# Reshaping a minibinder against a RusA-like endonuclease

The covered surface centered on a loop rich in arginine and histidine and on the helix that follows it. It belonged to a Holliday junction resolvase RusA-like endonuclease from Actinomycetes, and the binder was a helical protein of 84 residues. All structures were computer-generated, and binding effects were predicted from them rather than measured.

Target sequence: MTTTTAVELVLDDIVATRLVSGNRRIHHMVRAQVCAYWRKLAHDAAITAYGTADAGEAWHRRARIVITARFPDKRRRDVSNLYPYVAKPLVDGLIDARVLPDDDDLHVIGPDLRRDPDRGPHRLTIRIEDLA

Starting binder: MDFSEFSDEQIEEMRERLVRKLAAEPGYARRLSRLSPEELRREFADFVRHAKELPGDEAREQMALFFEMVPPEEARVFYRAVRA

Predicted complex (target, then binder):
Amino acid sequence: MTTTTAVELVLDDIVATRLVSGNRRIHHMVRAQVCAYWRKLAHDAAITAYGTADAGEAWHRRARIVITARFPDKRRRDVSNLYPYVAKPLVDGLIDARVLPDDDDLHVIGPDLRRDPDRGPHRLTIRIEDLA
Amino acid sequence: MDFSEFSDEQIEEMRERLVRKLAAEPGYARRLSRLSPEELRREFADFVRHAKELPGDEAREQMALFFEMVPPEEARVFYRAVRA
């Protein structure tokens, strides 16, 4: 029996063009807008799932984070390229929502990026597994 | 494009729209708030130059992000120019 301490945030209806590969050299204005998009999306999803935390509190002291990306096709992709402009901002959004106190190695294991083996409209799923 | 055709007022409206979109990126938003209108024209022109060097799909997508910041009354003119 697995515990019920893992939370999954499902990001549907995402803007697929904001899934920007980290190996692309993009203008800092675009980078800032893309990062802001993902950071807000994760924040809002976390607030919906957890609610607003008490001042100075976080929902988890320490967690493992897995981000799974679903694509509408089976084209080969290196999803690790989504770290700098997608995964990192997503974690920043979780910190903004007080899911975790900070994103350093004392509080976060990961994020680990994975590809959903099933096809479907673009989706990101953020799994947050409590480790404390 | 060098944005000389945009008034300082229009440039300020574009700044406000961009800063609002960057609420989650306060460092860059703060930097933008400190630019003069002329410096901001150069920032926008640099973005457009960069976007035009991209492959077609990527160029369109980055330009779409930029057009979200253009005042509505001017967006039609720039949108037509980009699509032509």

Each step mutated the working design, meaning the best binder so far.

## Step 1: D46N/F47Y

In binder helix 3, D46 hydrogen-bonded to target H27, and F47 lay against target H27, M29 and V30. The D46N/F47Y variant's predicted affinity decreased. It could not be placed reliably, and either the lost charge or the added hydroxyl may have been responsible.

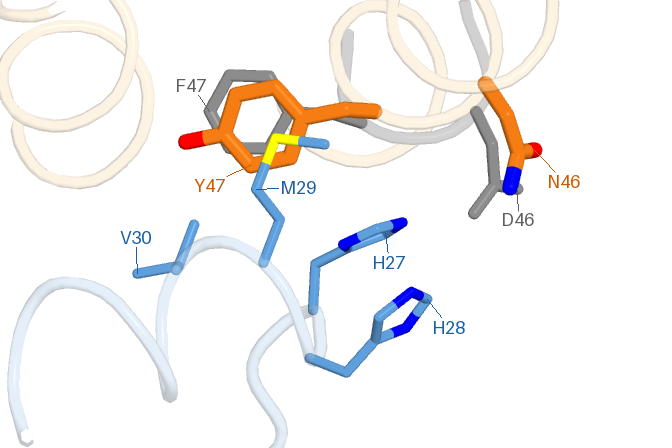
D46N/F47Y beside target H27, H28, M29 and V30, with old side chains gray, new ones orange and target residues blue. Throughout, dashed lines are the polar contacts of just the one model drawn; the text counts only contacts that most of the models share.

## Step 2: L18Q

L18, in binder helix 1, touched target M29 and Q33. According to the structural model, L18Q decreased binding. Its position on the target became uncertain, perhaps because a polar amide made a poor neighbor for methionine.

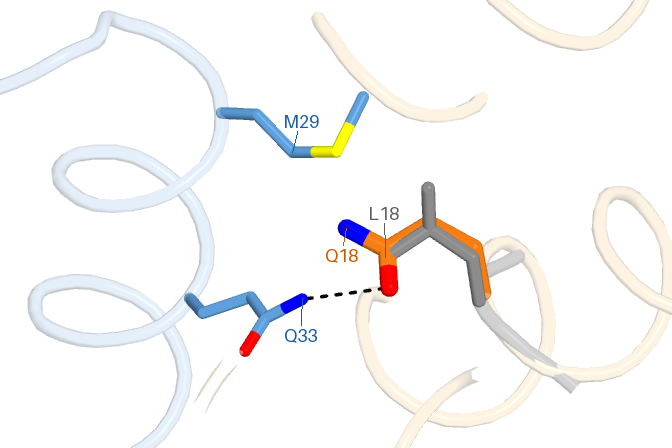
L18Q near target M29 and Q33.

## Step 3: F47R

Arginine replaced the binder ring resting on target H27, M29 and V30. The F47R variant was predicted to bind worse. No dependable arrangement emerged; a charge was probably costly on this largely nonpolar patch.

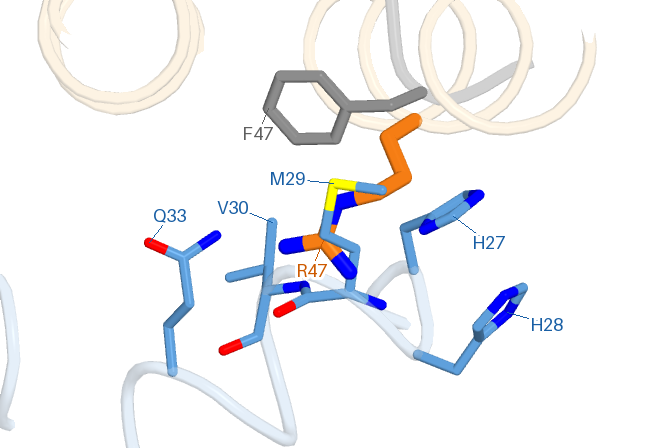
F47R laid onto the earlier pose, with target H27, M29 and V30.

## Step 4: Q62R

Q62, in binder helix 4, contacted target V30. Relative to the working design, Q62R was expected to bind worse. Its placement was unclear, and nearby target arginines may have repelled the new charge.

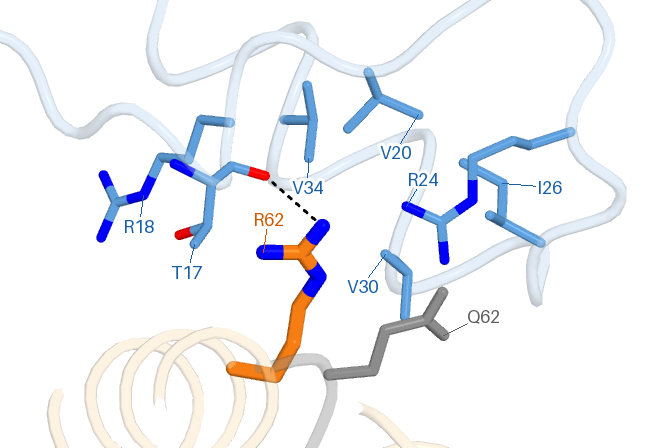
Q62R among target R18, R24, I26 and V30.

## Step 5: Q62Y

The same glutamine beside target V30 became tyrosine. Predicted binding deteriorated after Q62Y. The model again settled on no reliable complex, suggesting that size or shape mattered here as well as charge.

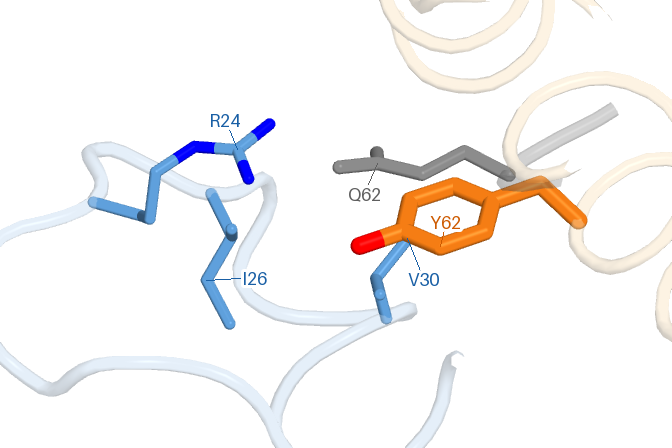
Q62Y near target R24, I26 and V30.

## Step 6: A24L/E25N

In a binder loop, A24 touched target A36 and R39 and hydrogen-bonded to R39 through its backbone, while E25 touched A36. The A24L/E25N variant's computed affinity fell. Its docking was uncertain; leucine may have crowded the loop, or the acid may have been missed near R39.

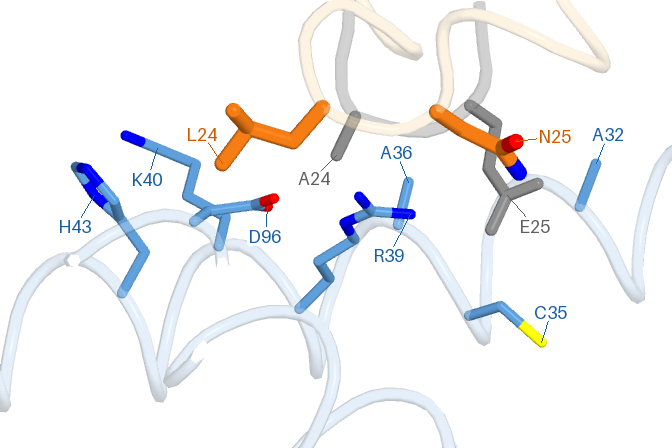
A24L/E25N facing target A36, R39 and K40.

## Step 7: Y28K

Y28, in binder helix 2, covered target H28, M29 and A32. The structural model indicated that Y28K decreased binding. It gave no trustworthy placement, plausibly because a flexible, charged chain could not replace a broad ring.

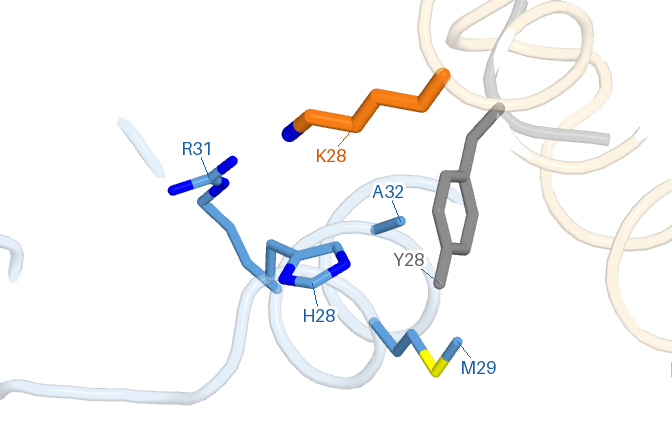
Y28K beside target H28, M29 and A32.

## Step 8: Y28L

Leucine next replaced the ring over target H28, M29 and A32. The Y28L variant was predicted to bind worse. This complex too was unresolved, suggesting that hydrophobicity alone could not supply tyrosine's shape or hydroxyl.

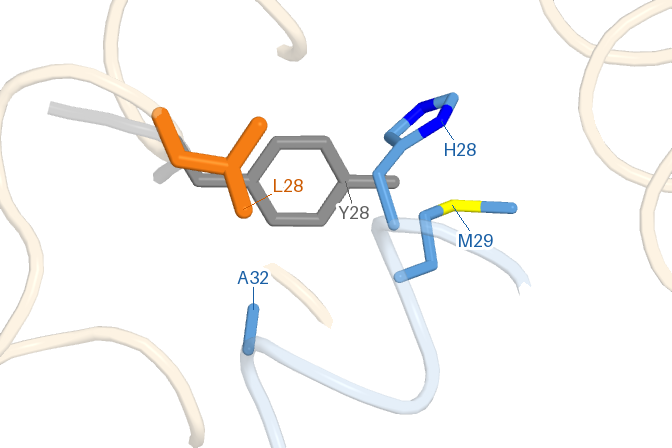
Y28L beside target H28, M29 and A32.

## Step 9: Q62K

Lysine replaced the binder glutamine contacting target V30. Relative to the working design, Q62K probably bound worse in the model. Its orientation was doubtful; like arginine, lysine may have been too long and too positive.

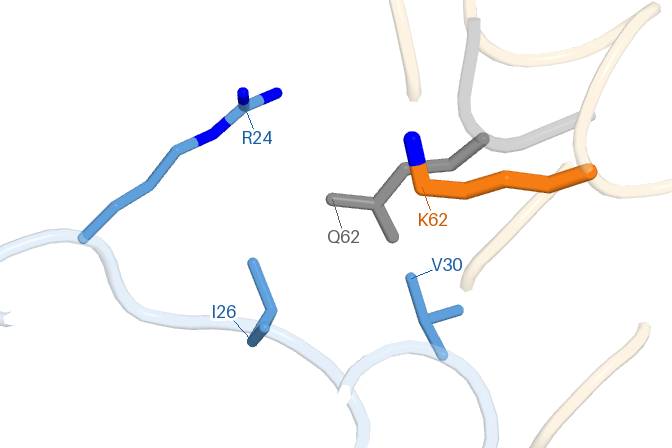
Q62K near target R24, I26 and V30.

## Step 10: Q62Y/L65Y

Binder Q62 met target V30, and L65, a helical turn away, lay against target R18. Computed binding deteriorated after Q62Y/L65Y, and no firm placement was found. Q62Y had already done poorly alone, so L65Y's own effect remained unknown. The starting binder was still the working design.

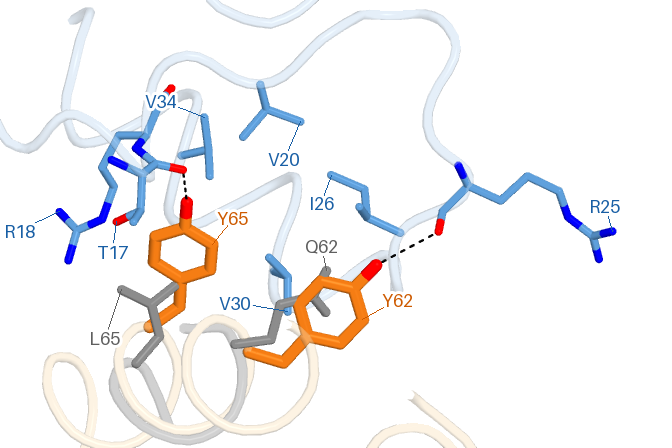
Q62Y/L65Y near target R18, I26 and V30.

## Step 11: Y79W

Y79, in binder helix 5, had no persistent contact with the target. The Y79W variant's predicted affinity increased greatly, and it became the working design. W79 also stayed off the interface, and binder Q62 lost its contact with target V30. The contacts did not explain the gain, though the larger ring may have steadied the binder's fold.

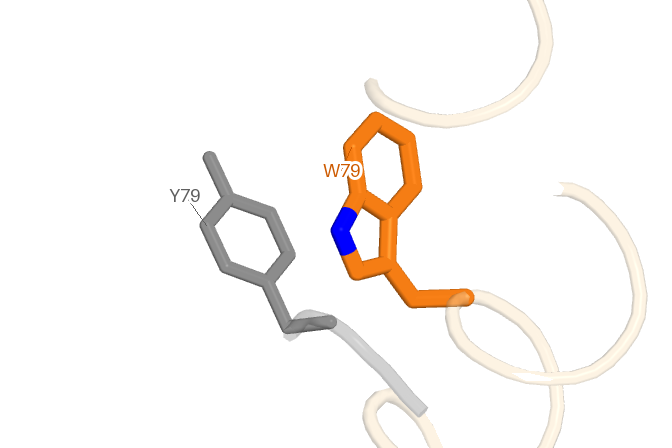
Y79W with the old binder laid onto the new pose and no target residue close enough to draw.

## Step 12: D46N/E58K

Binder D46 hydrogen-bonded to target H27, and E58, in helix 4, formed a salt bridge with target R24. According to the structural model, D46N/E58K sharply decreased binding. The variant could not be positioned with confidence. Lysine facing arginine suggested repulsion, but D46N may have contributed.

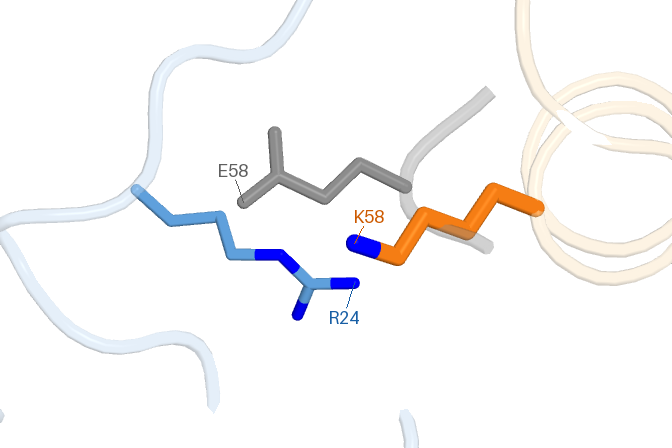
E58K beside target R24.

## Step 13: A51V

A51, in binder helix 3, made no lasting target contact. The A51V variant was predicted to bind better and was carried forward. Valine made none either, so any benefit was presumably indirect, perhaps through tighter internal packing.

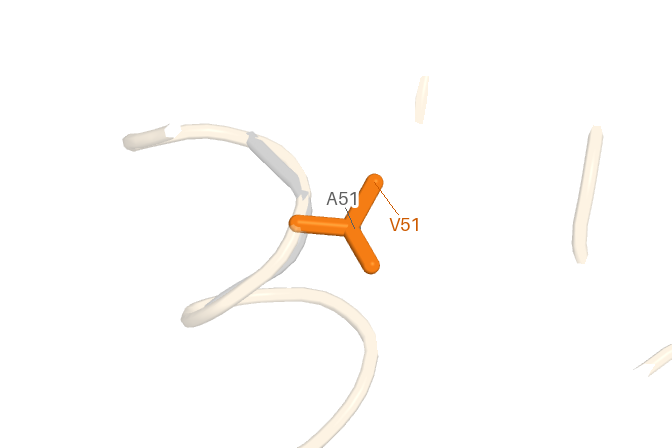
A51V, with no target residue close enough to draw.

## Step 14: R15K/V70F

Neither R15, in binder helix 1, nor V70, in a binder loop, touched the target consistently. Relative to the working design, R15K/V70F was expected to bind better, and both mutations were kept. The new residues remained off the interface, but binder F66 gained contact with target V30, and binder M69 with target M29. Meanwhile, binder F44 left M29, and F47 lost a backbone hydrogen bond to target H27. This repacking may have helped, although neither mutation could be credited alone.

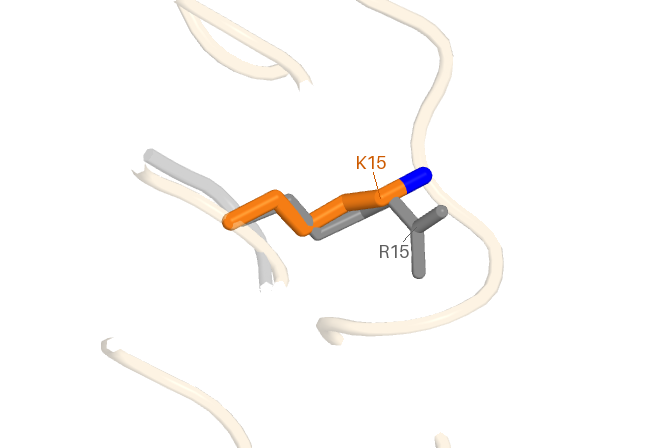
R15K, with no target residue close enough to draw.

## Step 15: E61L

E61, in binder helix 4, formed a salt bridge with target R24. Predicted binding remained comparable after E61L, which was not retained. Leucine rested against R24, so nonpolar contact apparently offset the lost charge pair.

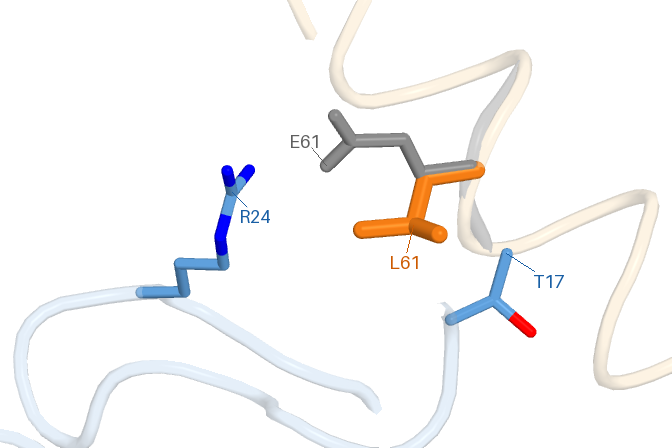
E61L near target T17 and R24.

## Step 16: L18F/L65A

Binder L18 now only grazed target M29, while L65 contacted target R18 and V30 and hydrogen-bonded through its backbone to Q33. The L18F/L65A variant's computed affinity decreased. F18 settled against M29, and A65 kept only the backbone bond. Binder A24, Y28 and E68 gained interactions with target R39, H28 and Q33, respectively. Losing leucine's coverage at position 65 may have outweighed these gains, but F18 could also have been at fault.

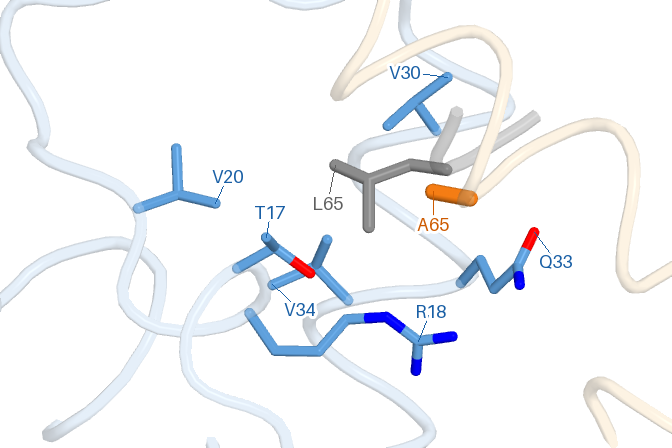
L65A near target R18, V30 and Q33.

## Step 17: F47I

Binder F47 now lay against target H27 and V30. According to the structural model, F47I left binding essentially unaffected, and it was not adopted. Isoleucine retained only the H27 contact, and binder F66 lost target M29. However, binder Y28 gained a hydrogen bond to target H28, and Q62 regained target V30. Given the earlier arginine result, nonpolar character seemed more important here than aromaticity.

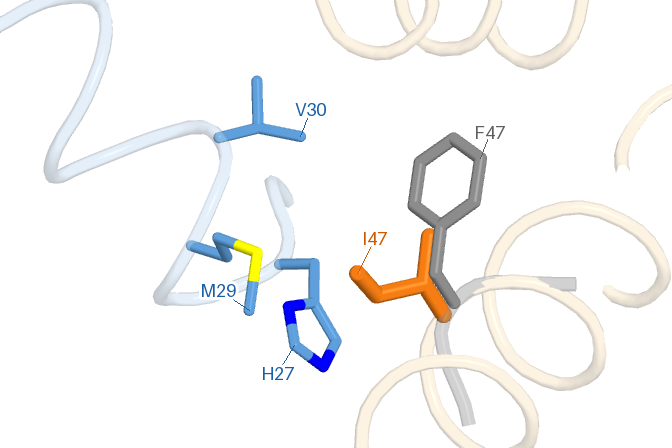
F47I near target H27, M29 and V30.

## Step 18: Q62I

Binder Q62 now hydrogen-bonded to the backbone of target R25 and H27 and touched I26. The Q62I variant was predicted to bind far worse. Isoleucine merely brushed target V30. Across the interface, binder A24 lost its backbone bond to target R39, and E25 lost both its salt bridge to R39 and its unfavorable closeness to target D92. Since arginine, lysine and tyrosine had also fared poorly, glutamine's particular reach and neutral amide probably suited this loop.

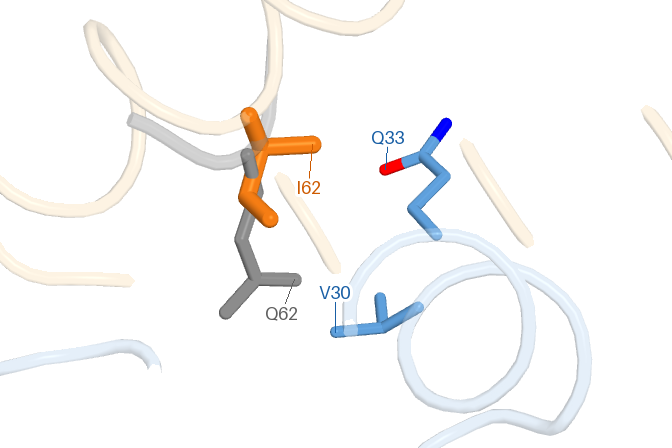
Q62I with the old binder laid onto the new pose, near target V30 and Q33.

## The resulting design

The best design carried R15K/A51V/V70F/Y79W. It was predicted to bind far better than the starting binder, with a confidently modelled interface, although none of these residues steadily touched the target.

Final binder: MDFSEFSDEQIEEMKERLVRKLAAEPGYARRLSRLSPEELRREFADFVRHVKELPGDEAREQMALFFEMFPPEEARVFWRAVRA

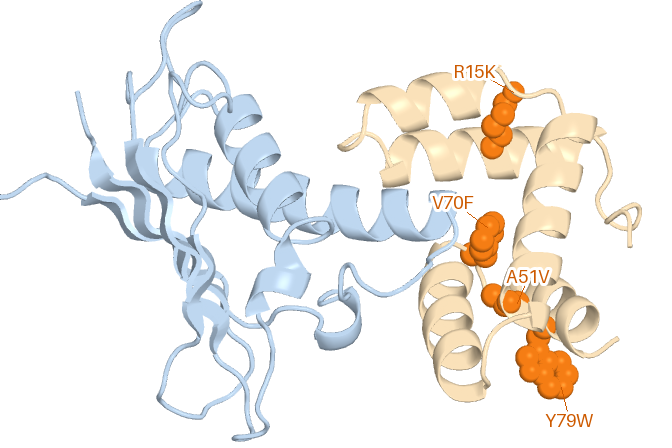
The final complex, with the target pale blue, the binder pale orange and mutated side chains as orange spheres.

## What the predictions favored

The predictions favored nonpolar cover over target M29, V30 and A32, supplied by binder L22, Y28, F47, L65, F66 and M69. Tyrosine was preferred at position 28, whereas position 47 accepted phenylalanine or isoleucine. The target loop favored polar partners, above all binder Q62 against its backbone, alongside H50 and D46. Binder E25, E61 and E68 paired with target R39, R24 and R18, respectively, although leucine served about equally at position 61.

The changes to avoid were replacing Q62, putting glutamine at position 18, and adding positive charge at positions 28 or 47. Paired mutations also cautioned, less conclusively, against altering the A24–E25 loop, neutralizing D46, reversing E58 or shrinking L65. With the contact residues preserved, the predicted gains came from positions behind the interface.